# A minibinder against a DUF1349 protein: reading a helix and strand interface

The starting design is a 67-residue minibinder that lays its first helix and second strand against a DUF1349 domain-containing protein from Alphaproteobacteria. All structures and binding effects described here come from computational prediction, and none from a laboratory experiment.

Target sequence, possibly one domain of the full protein: MKLENLIDFEWLNEPENVNFADKEIRLVANANTDFWQALHHQIKKDNAHFFYKKTEGNFSFVVKWRFENTTPFKQCGIMARIDERNWFKASLLSKDENSPEIGTCLTVQGYSDWAGAMLSDMPNEIFYKLERRGDDFVCYYSLDGQTYIRLRQFYLRGVESEIKIGAYLASPQNESFEAVLDEIDFA

Starting binder sequence: QRANVTVEIGPLTVNQMTKLTFILHKKFEGVEGNIDSKKLILTVDMKLSDYDEVKKTVEDFVKENGN

Predicted starting complex, target first:
Amino acid sequence: MKLENLIDFEWLNEPENVNFADKEIRLVANANTDFWQALHHQIKKDNAHFFYKKTEGNFSFVVKWRFENTTPFKQCGIMARIDERNWFKASLLSKDENSPEIGTCLTVQGYSDWAGAMLSDMPNEIFYKLERRGDDFVCYYSLDGQTYIRLRQFYLRGVESEIKIGAYLASPQNESFEAVLDEIDFA
Amino acid sequence: QRANVTVEIGPLTVNQMTKLTFILHKKFEGVEGNIDSKKLILTVDMKLSDYDEVKKTVEDFVKENGN
Repeated sequence: MKLENLIDFEWLNEPENVNFADKEIRLVANANTDFWQALHHQIKKDNAHFFYKKTEGNFSFVVKWRFENTTPFKQCGIMARIDERNWFKASLLSKDENSPEIGTCLTVQGYSDWAGAMLSDMPNEIFYKLERRGDDFVCYYSLDGQTYIRLRQFYLRGVESEIKIGAYLASPQNESFEAVLDEIDFA
Repeated sequence: QRANVTVEIGPLTVNQMTKLTFILHKKFEGVEGNIDSKKLILTVDMKLSDYDEVKKTVEDFVKENGN
């Protein structure tokens, strides 16, 4: 990754610490952070960290994360966002080492969902790919950067022009989370 | 013997610090930047031989973006 190619990226809710060295970004997510909307339960979390660029038109976008431990529910993933009530995220979301889960959340008008699948093992690195054609999107993950597995096809209403895309991280419980972002590819 | 030097740059917004860090990574090899978002301090580690040019780049950035 060439850090100088990221000049158009910026933060929503900057993390407590960011280190830019060599060809990677080391990030520390604040405790008690998430992106989650459940207005029917009076839950609104929009304080997690999002490193993004604004873009128009079709694209293919890849991020690679490295980490030591994502339990419990520590997240580093990919996000497409219109606003606080309309967005998509993909991440690992694992309760413990025996419950390795990967999934997606599509939030429409403040109502989040979760669709997940169990993995065989807890990974320590992962790739996410997001492809856009018009207002239609497909998200994939890869454990090796070569074989991509589709996670979700989805739609974001009214995004035909500009959207924010990028890497996100969160730590919903009362502890911080350190992860390394070592690849960002936009085409 | 060349050594590295470290400077603290602030106050800037975190997005300004991020942009400055990427500008420095474009111009100089071996630059490391660290942002403390609570203190609003960017710490830059660089080769001593690059110090004067890094300092100039930082000053120009602050002048153009620190209004």

On the binder's helix, Phe22 sits in a hydrophobic patch formed by target Leu3, Leu6, Ile7, Phe20 and Phe51, with binder Lys19, Thr21 and His25 around it. Earlier in the helix, Asn15 hydrogen-bonds to the backbone of target Trp11. The binder's strand pairs with a target strand through backbone hydrogen bonds, Gly33 to target Phe20 and Ile35 to target Val18. In the following loop, Ser37 continues the pairing and Lys38 forms a salt bridge, both with target Glu16.

Each step mutates the working design, meaning the best binder so far, and is compared with it.

## The paired strand

Step 1. What happens when strand residue Gly33 is mutated to Ile?

Result: The variant is a poorer predicted binder. Ile33 keeps the backbone bond to target Phe20 but loses the one to target Asn19, and binder Ile35 loses its bond to target Asn17. A bulky side chain here may disturb how the strands lie together.

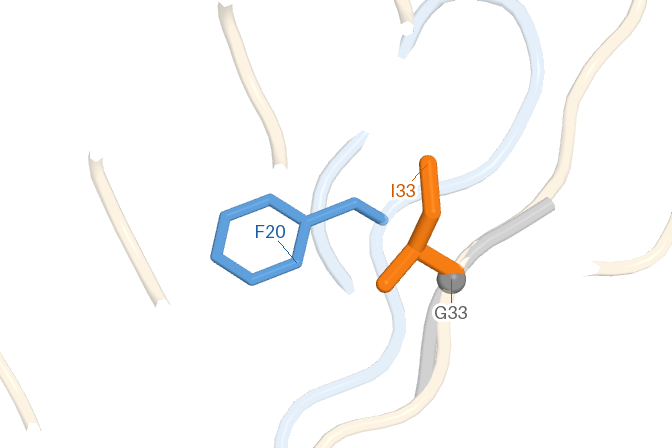
Gly33 to Ile beside target Phe20, with the old residue in gray, the new side chain in orange and the target in blue. Only one of the repeated predictions is pictured each time, with dashes for its possible hydrogen bonds; the description keeps to bonds found in a majority of the models.

Step 2. How does Asn34 to Ser, one position along, fare?

Result: It ranks lower than the working design. Asn34 hydrogen-bonds to target Asn17, whereas serine only grazes target Val18 and Asn19. It is probably too short to replace the amide.

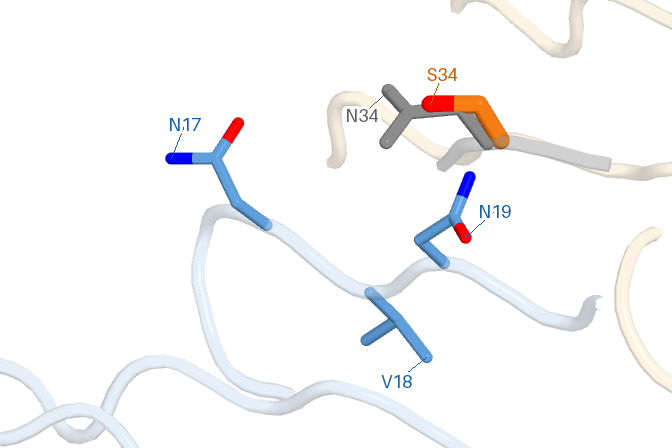
Asn34 to Ser, with target Asn17, Val18 and Asn19.

Step 3. What about Asn34 to Leu?

Result: This also scores below the working design. Leucine rests against target Asn19 but cannot hydrogen-bond to target Asn17, and binder Glu32 loses its hold on target Asn19. Since leucine is close to asparagine in size, polar chemistry seems to matter here.

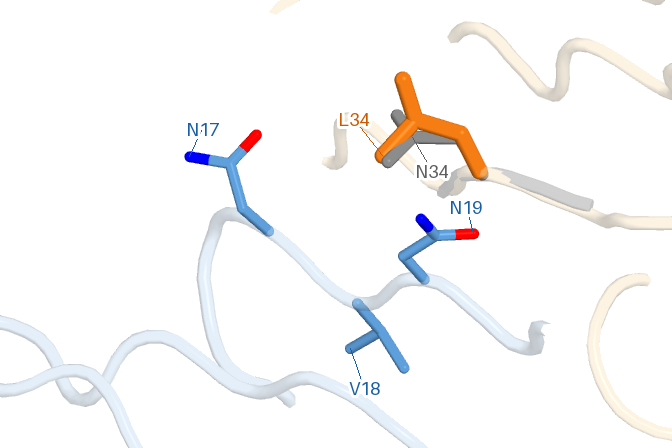
Asn34 to Leu, with target Asn17, Val18 and Asn19.

## The helix and the loop after the strand

Step 4. What follows from Asn15 to Trp in the helix, with Lys38 to Leu in the loop?

Result: The pair ranks far lower. The binder adopts a different pose, with Trp15 against target Leu6, Trp11, Phe20 and Phe51 and the original bond to the Trp11 backbone gone. Leu38 has no lasting contact to replace the salt bridge with target Glu16. The large ring may compete for the hydrophobic patch, though either mutation could contribute.

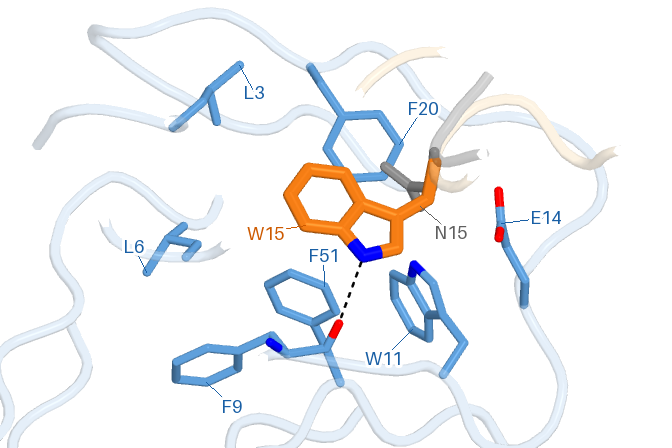
Asn15 to Trp, with the old binder laid onto the new pose, near target Leu6, Phe9, Trp11, Phe20 and Phe51.

Step 5. How does Lys19 to Glu in the helix, together with Lys38 to Arg, compare?

Result: It is a far poorer predicted binder. Arg38 retains the salt bridge and also packs against target Glu16, while Glu19 nearly loses the contact that lysine makes with target Ile7. Added negative charge may suit this acidic region badly, but the two mutations are not separated.

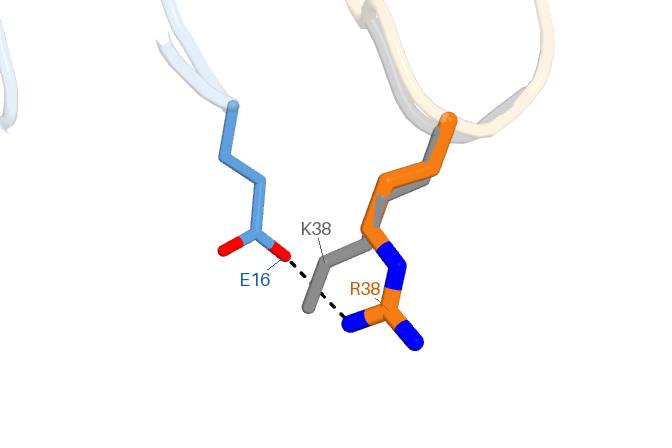
Lys38 to Arg beside target Glu16.

Step 6. What does Ile23 to Val do in the helix?

Result: It ranks about level and is not carried forward. Both side chains merely brush target Ile7, so the missing methyl group probably has little role in the interface.

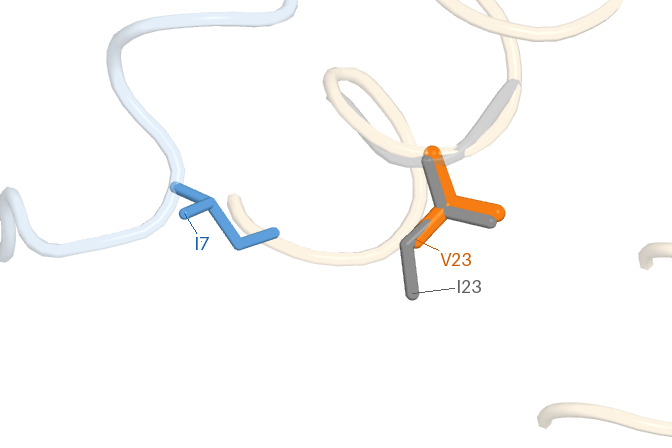
Ile23 to Val near target Ile7.

Step 7. What is the effect of Val14 to Arg, early in the helix?

Result: The design scores far below the working design. Arginine packs against target Glu14 as valine does, so the local contacts do not explain the drop. Farther away, binder Glu32 and Ile35 lose their bonds to target Asn19 and Asn17, respectively, which may reflect a subtle shift in seating.

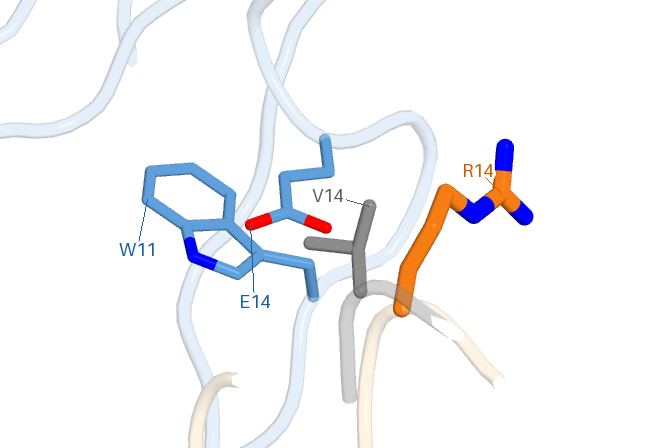
Val14 to Arg, with target Trp11 and Glu14.

Step 8. Where does Lys19 to Thr rank?

Result: It ranks lower. Like glutamate, threonine hardly reaches target Ile7. This suggests that the long hydrocarbon stem of lysine serves as a packing surface at the edge of the patch.

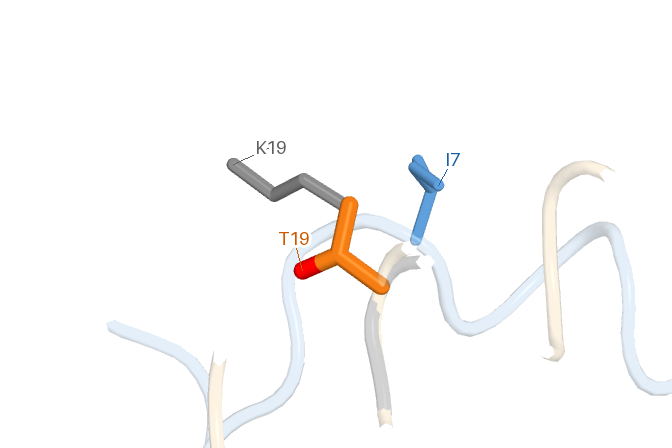
Lys19 to Thr beside target Ile7.

## Helix and strand around target Phe20

Step 9. What happens with Asn34 to His and Ile35 to Ala together in the strand?

Result: The variant is a poorer predicted binder. His34 preserves the hydrogen bond to target Asn17. Ala35 still pairs with target Val18 but loses isoleucine's packing on target Phe20 and its backbone bond to target Asn17. Lost hydrophobic cover is a plausible cause, although binder Glu32 also parts from target Asn19 and the histidine may share the blame.

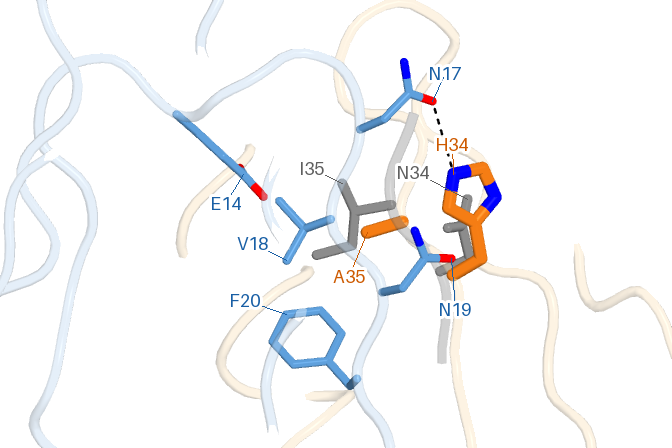
Asn34 to His and Ile35 to Ala, with target Asn17, Val18, Asn19 and Phe20.

Step 10. How does His25 to Ile in the helix fare?

Result: It is a better predicted binder and becomes the working design. Histidine contacts target Leu3 and Phe20, while isoleucine packs only against Leu3. Binder Asn15 gains packing on target Trp11, but binder Glu32 and Ser37 each lose hydrogen bonding. The contacts give no clear explanation, though a compact nonpolar side chain may suit target Leu3 better than a ring.

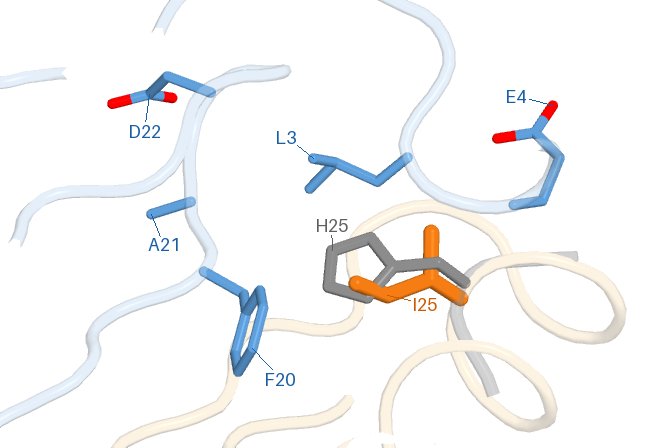
His25 to Ile, with target Leu3, Glu4 and Phe20.

Step 11. With Ile25 in place, what do the helix mutations Asn15 to Glu and Phe22 to Lys do?

Result: They rank far lower. Glu15 loses the bond to the target Trp11 backbone and brings a negative charge near target Glu10. Lys22 hydrogen-bonds to the backbone of target Leu6 and Phe9 but gives up packing on target Leu3, Phe20 and Phe51. Charge repulsion and a charge in a hydrophobic patch are both likely costs.

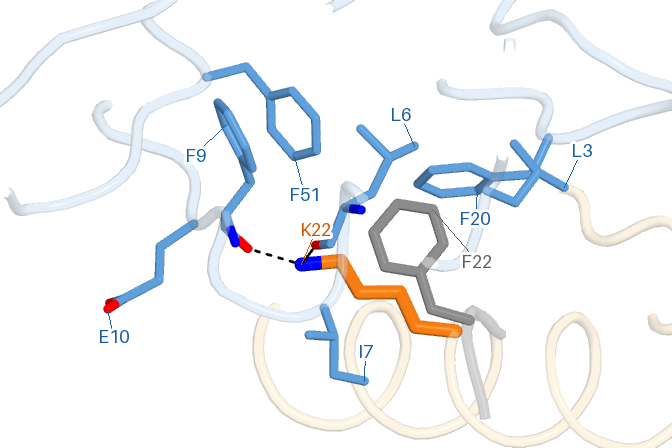
Phe22 to Lys among target Leu3, Leu6, Ile7, Phe9, Phe20 and Phe51.

Step 12. What comes of Gly33 to Phe in the strand?

Result: It scores far below the working design. Phe33 keeps the backbone pairing with target Phe20, packs against it and adds a bond to target Asn19. In the helix, however, Asn15 and Lys19 lose packing on target Trp11 and Ile7. Ile33 also costs the Ile7 contact, so bulk here may unsettle the helix.

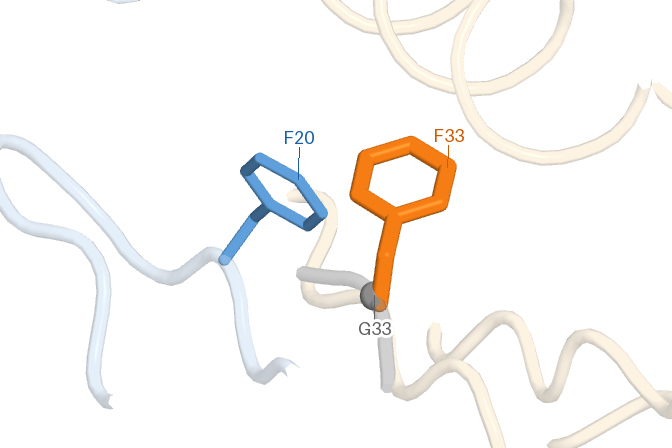
Gly33 to Phe beside target Phe20.

## The hydrophobic patch and its polar flanks

Step 13. How do Asn15 to Tyr in the helix and Glu32 to Asp in the strand perform together?

Result: The combination is a far poorer predicted binder. Tyr15 still touches target Glu10 but loses both the packing and the hydrogen bond with target Trp11. Asp32 stays against target Ala21 and avoids glutamate's close approach to target Asp22. The Trp11 loss looks more costly, but this step alone cannot show that.

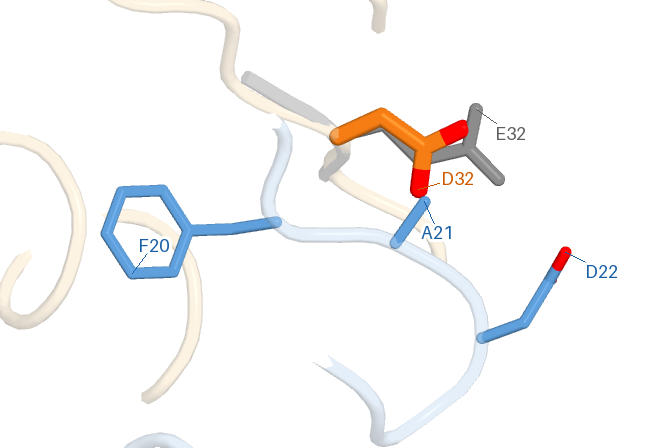
Glu32 to Asp, with target Phe20, Ala21 and Asp22.

Step 14. What about Phe22 to Ala with Lys26 to Glu, both in the helix?

Result: The design ranks lower. Alanine still meets target Leu6 and Ile7 but cannot reach Leu3, Phe20 or Phe51, and Glu26 largely loses lysine's contact with target Glu4. Binder Thr18, Ile23 and Ile25 gain contacts with the patch, perhaps partly making up for the missing ring.

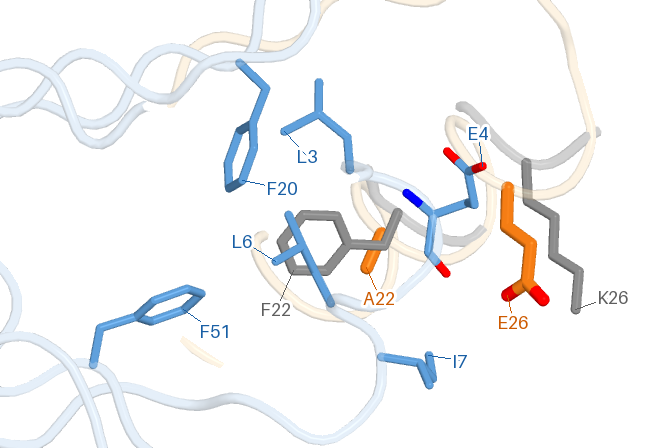
Phe22 to Ala and Lys26 to Glu, with target Leu3, Glu4, Leu6, Ile7, Phe20 and Phe51.

Step 15. What does Ile25 to Phe change?

Result: It scores below the working design. The ring keeps the contact with target Leu3 and adds target Glu4 and Phe20, so wider contact does not ensure a higher rank. As with histidine, a flat ring may fit this spot less comfortably than isoleucine.

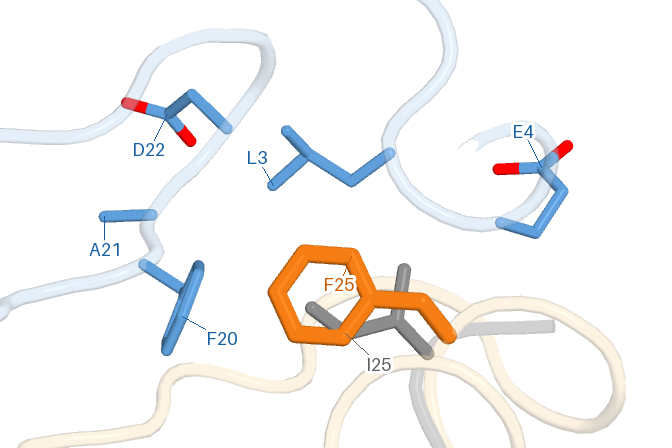
Ile25 to Phe, with target Leu3, Glu4 and Phe20.

Step 16. How does the charge reversal Glu32 to Lys turn out?

Result: It scores about the same, and Glu32 stays. Lysine keeps the packing on target Ala21 and removes the like-charge pairing with target Asp22, which suggests that this repulsion costs little.

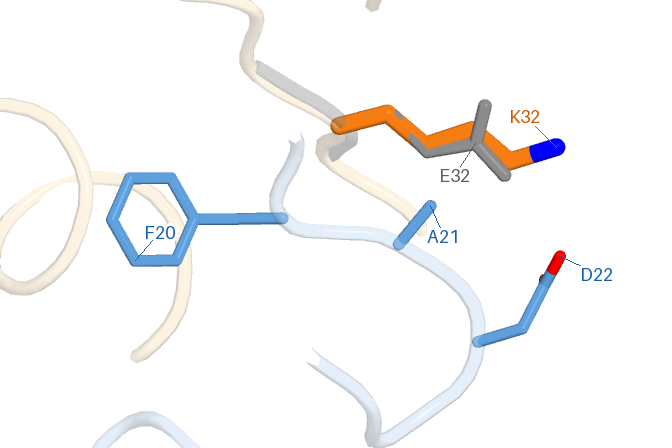
Glu32 to Lys, with target Phe20, Ala21 and Asp22.

Step 17. What does Asn15 to Tyr do on its own?

Result: It ranks far lower, so tyrosine produces a large drop without Asp32. Again it contacts target Glu10 but loses the packing and backbone bond at target Trp11. Tryptophan and glutamate lose that bond too, pointing to the small amide as a likely anchor.

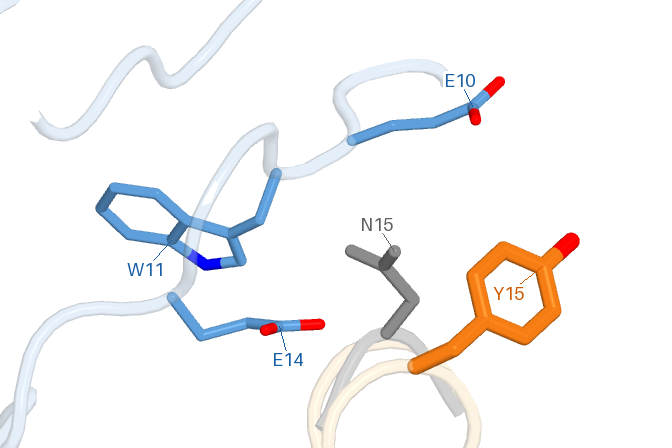
Asn15 to Tyr, with target Glu10, Trp11 and Glu14.

Step 18. What happens with Pro11 to Lys in a loop and Phe22 to Leu in the helix?

Result: The pair scores above the working design and replaces it. Neither residue at position 11 makes a lasting target contact. Leu22 keeps target Leu3, Leu6, Ile7 and Phe20, while binder Thr18 takes over the contact with target Phe51. Binder Ile25 gains target Phe20, and Ile35 moves its packing from there to target Val18. Leucine may let its neighbours settle closer, but an indirect effect of Lys11 cannot be excluded.

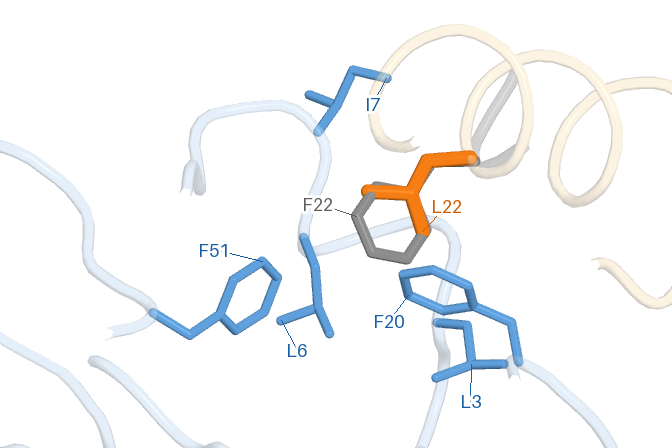
Phe22 to Leu among target Leu3, Leu6, Ile7, Phe20 and Phe51.

## The whole interface

The best design overall carries Pro11 to Lys, Phe22 to Leu and His25 to Ile. It is a far better predicted binder than the start, and its interface is modelled with confidence.

Final binder sequence: QRANVTVEIGKLTVNQMTKLTLILIKKFEGVEGNIDSKKLILTVDMKLSDYDEVKKTVEDFVKENGN

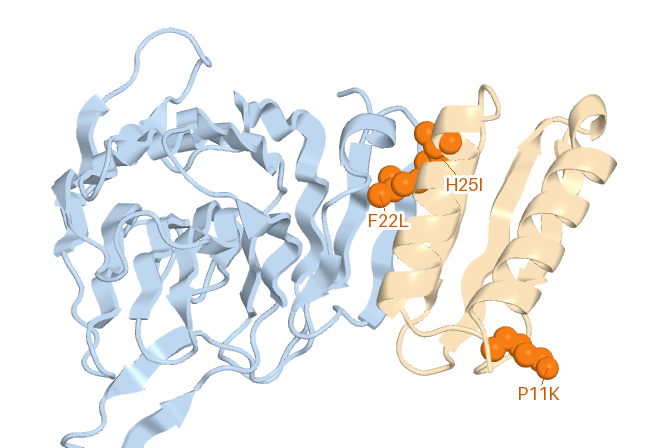
The final complex, with the target in pale blue, the binder in pale orange and the mutated side chains Lys11, Leu22 and Ile25 as orange spheres.

The predictions favor a helix that covers the target's hydrophobic patch with medium-sized aliphatic side chains. Isoleucine outranks both rings tried at binder position 25. Leucine at 22 belongs to the best design, while designs with lysine or alanine there rank lower, although each of these comes with a second mutation. Along the same helix, the favored residues are Asn15 for the target Trp11 backbone, a long Lys19 to reach target Ile7, and compact valine over arginine at 14.

On the strand, the predictions favor intact backbone pairing, with glycine at binder position 33, asparagine at 34 to meet target Asn17 and, less certainly, a branched hydrophobic residue at 35. Valine at 23 and lysine at 32 are tolerated. The changes to avoid most are bulk at 33, arginine at 14, a large ring at 15 and, judging from paired mutations, an acid at 15 or 19 or a lysine at 22.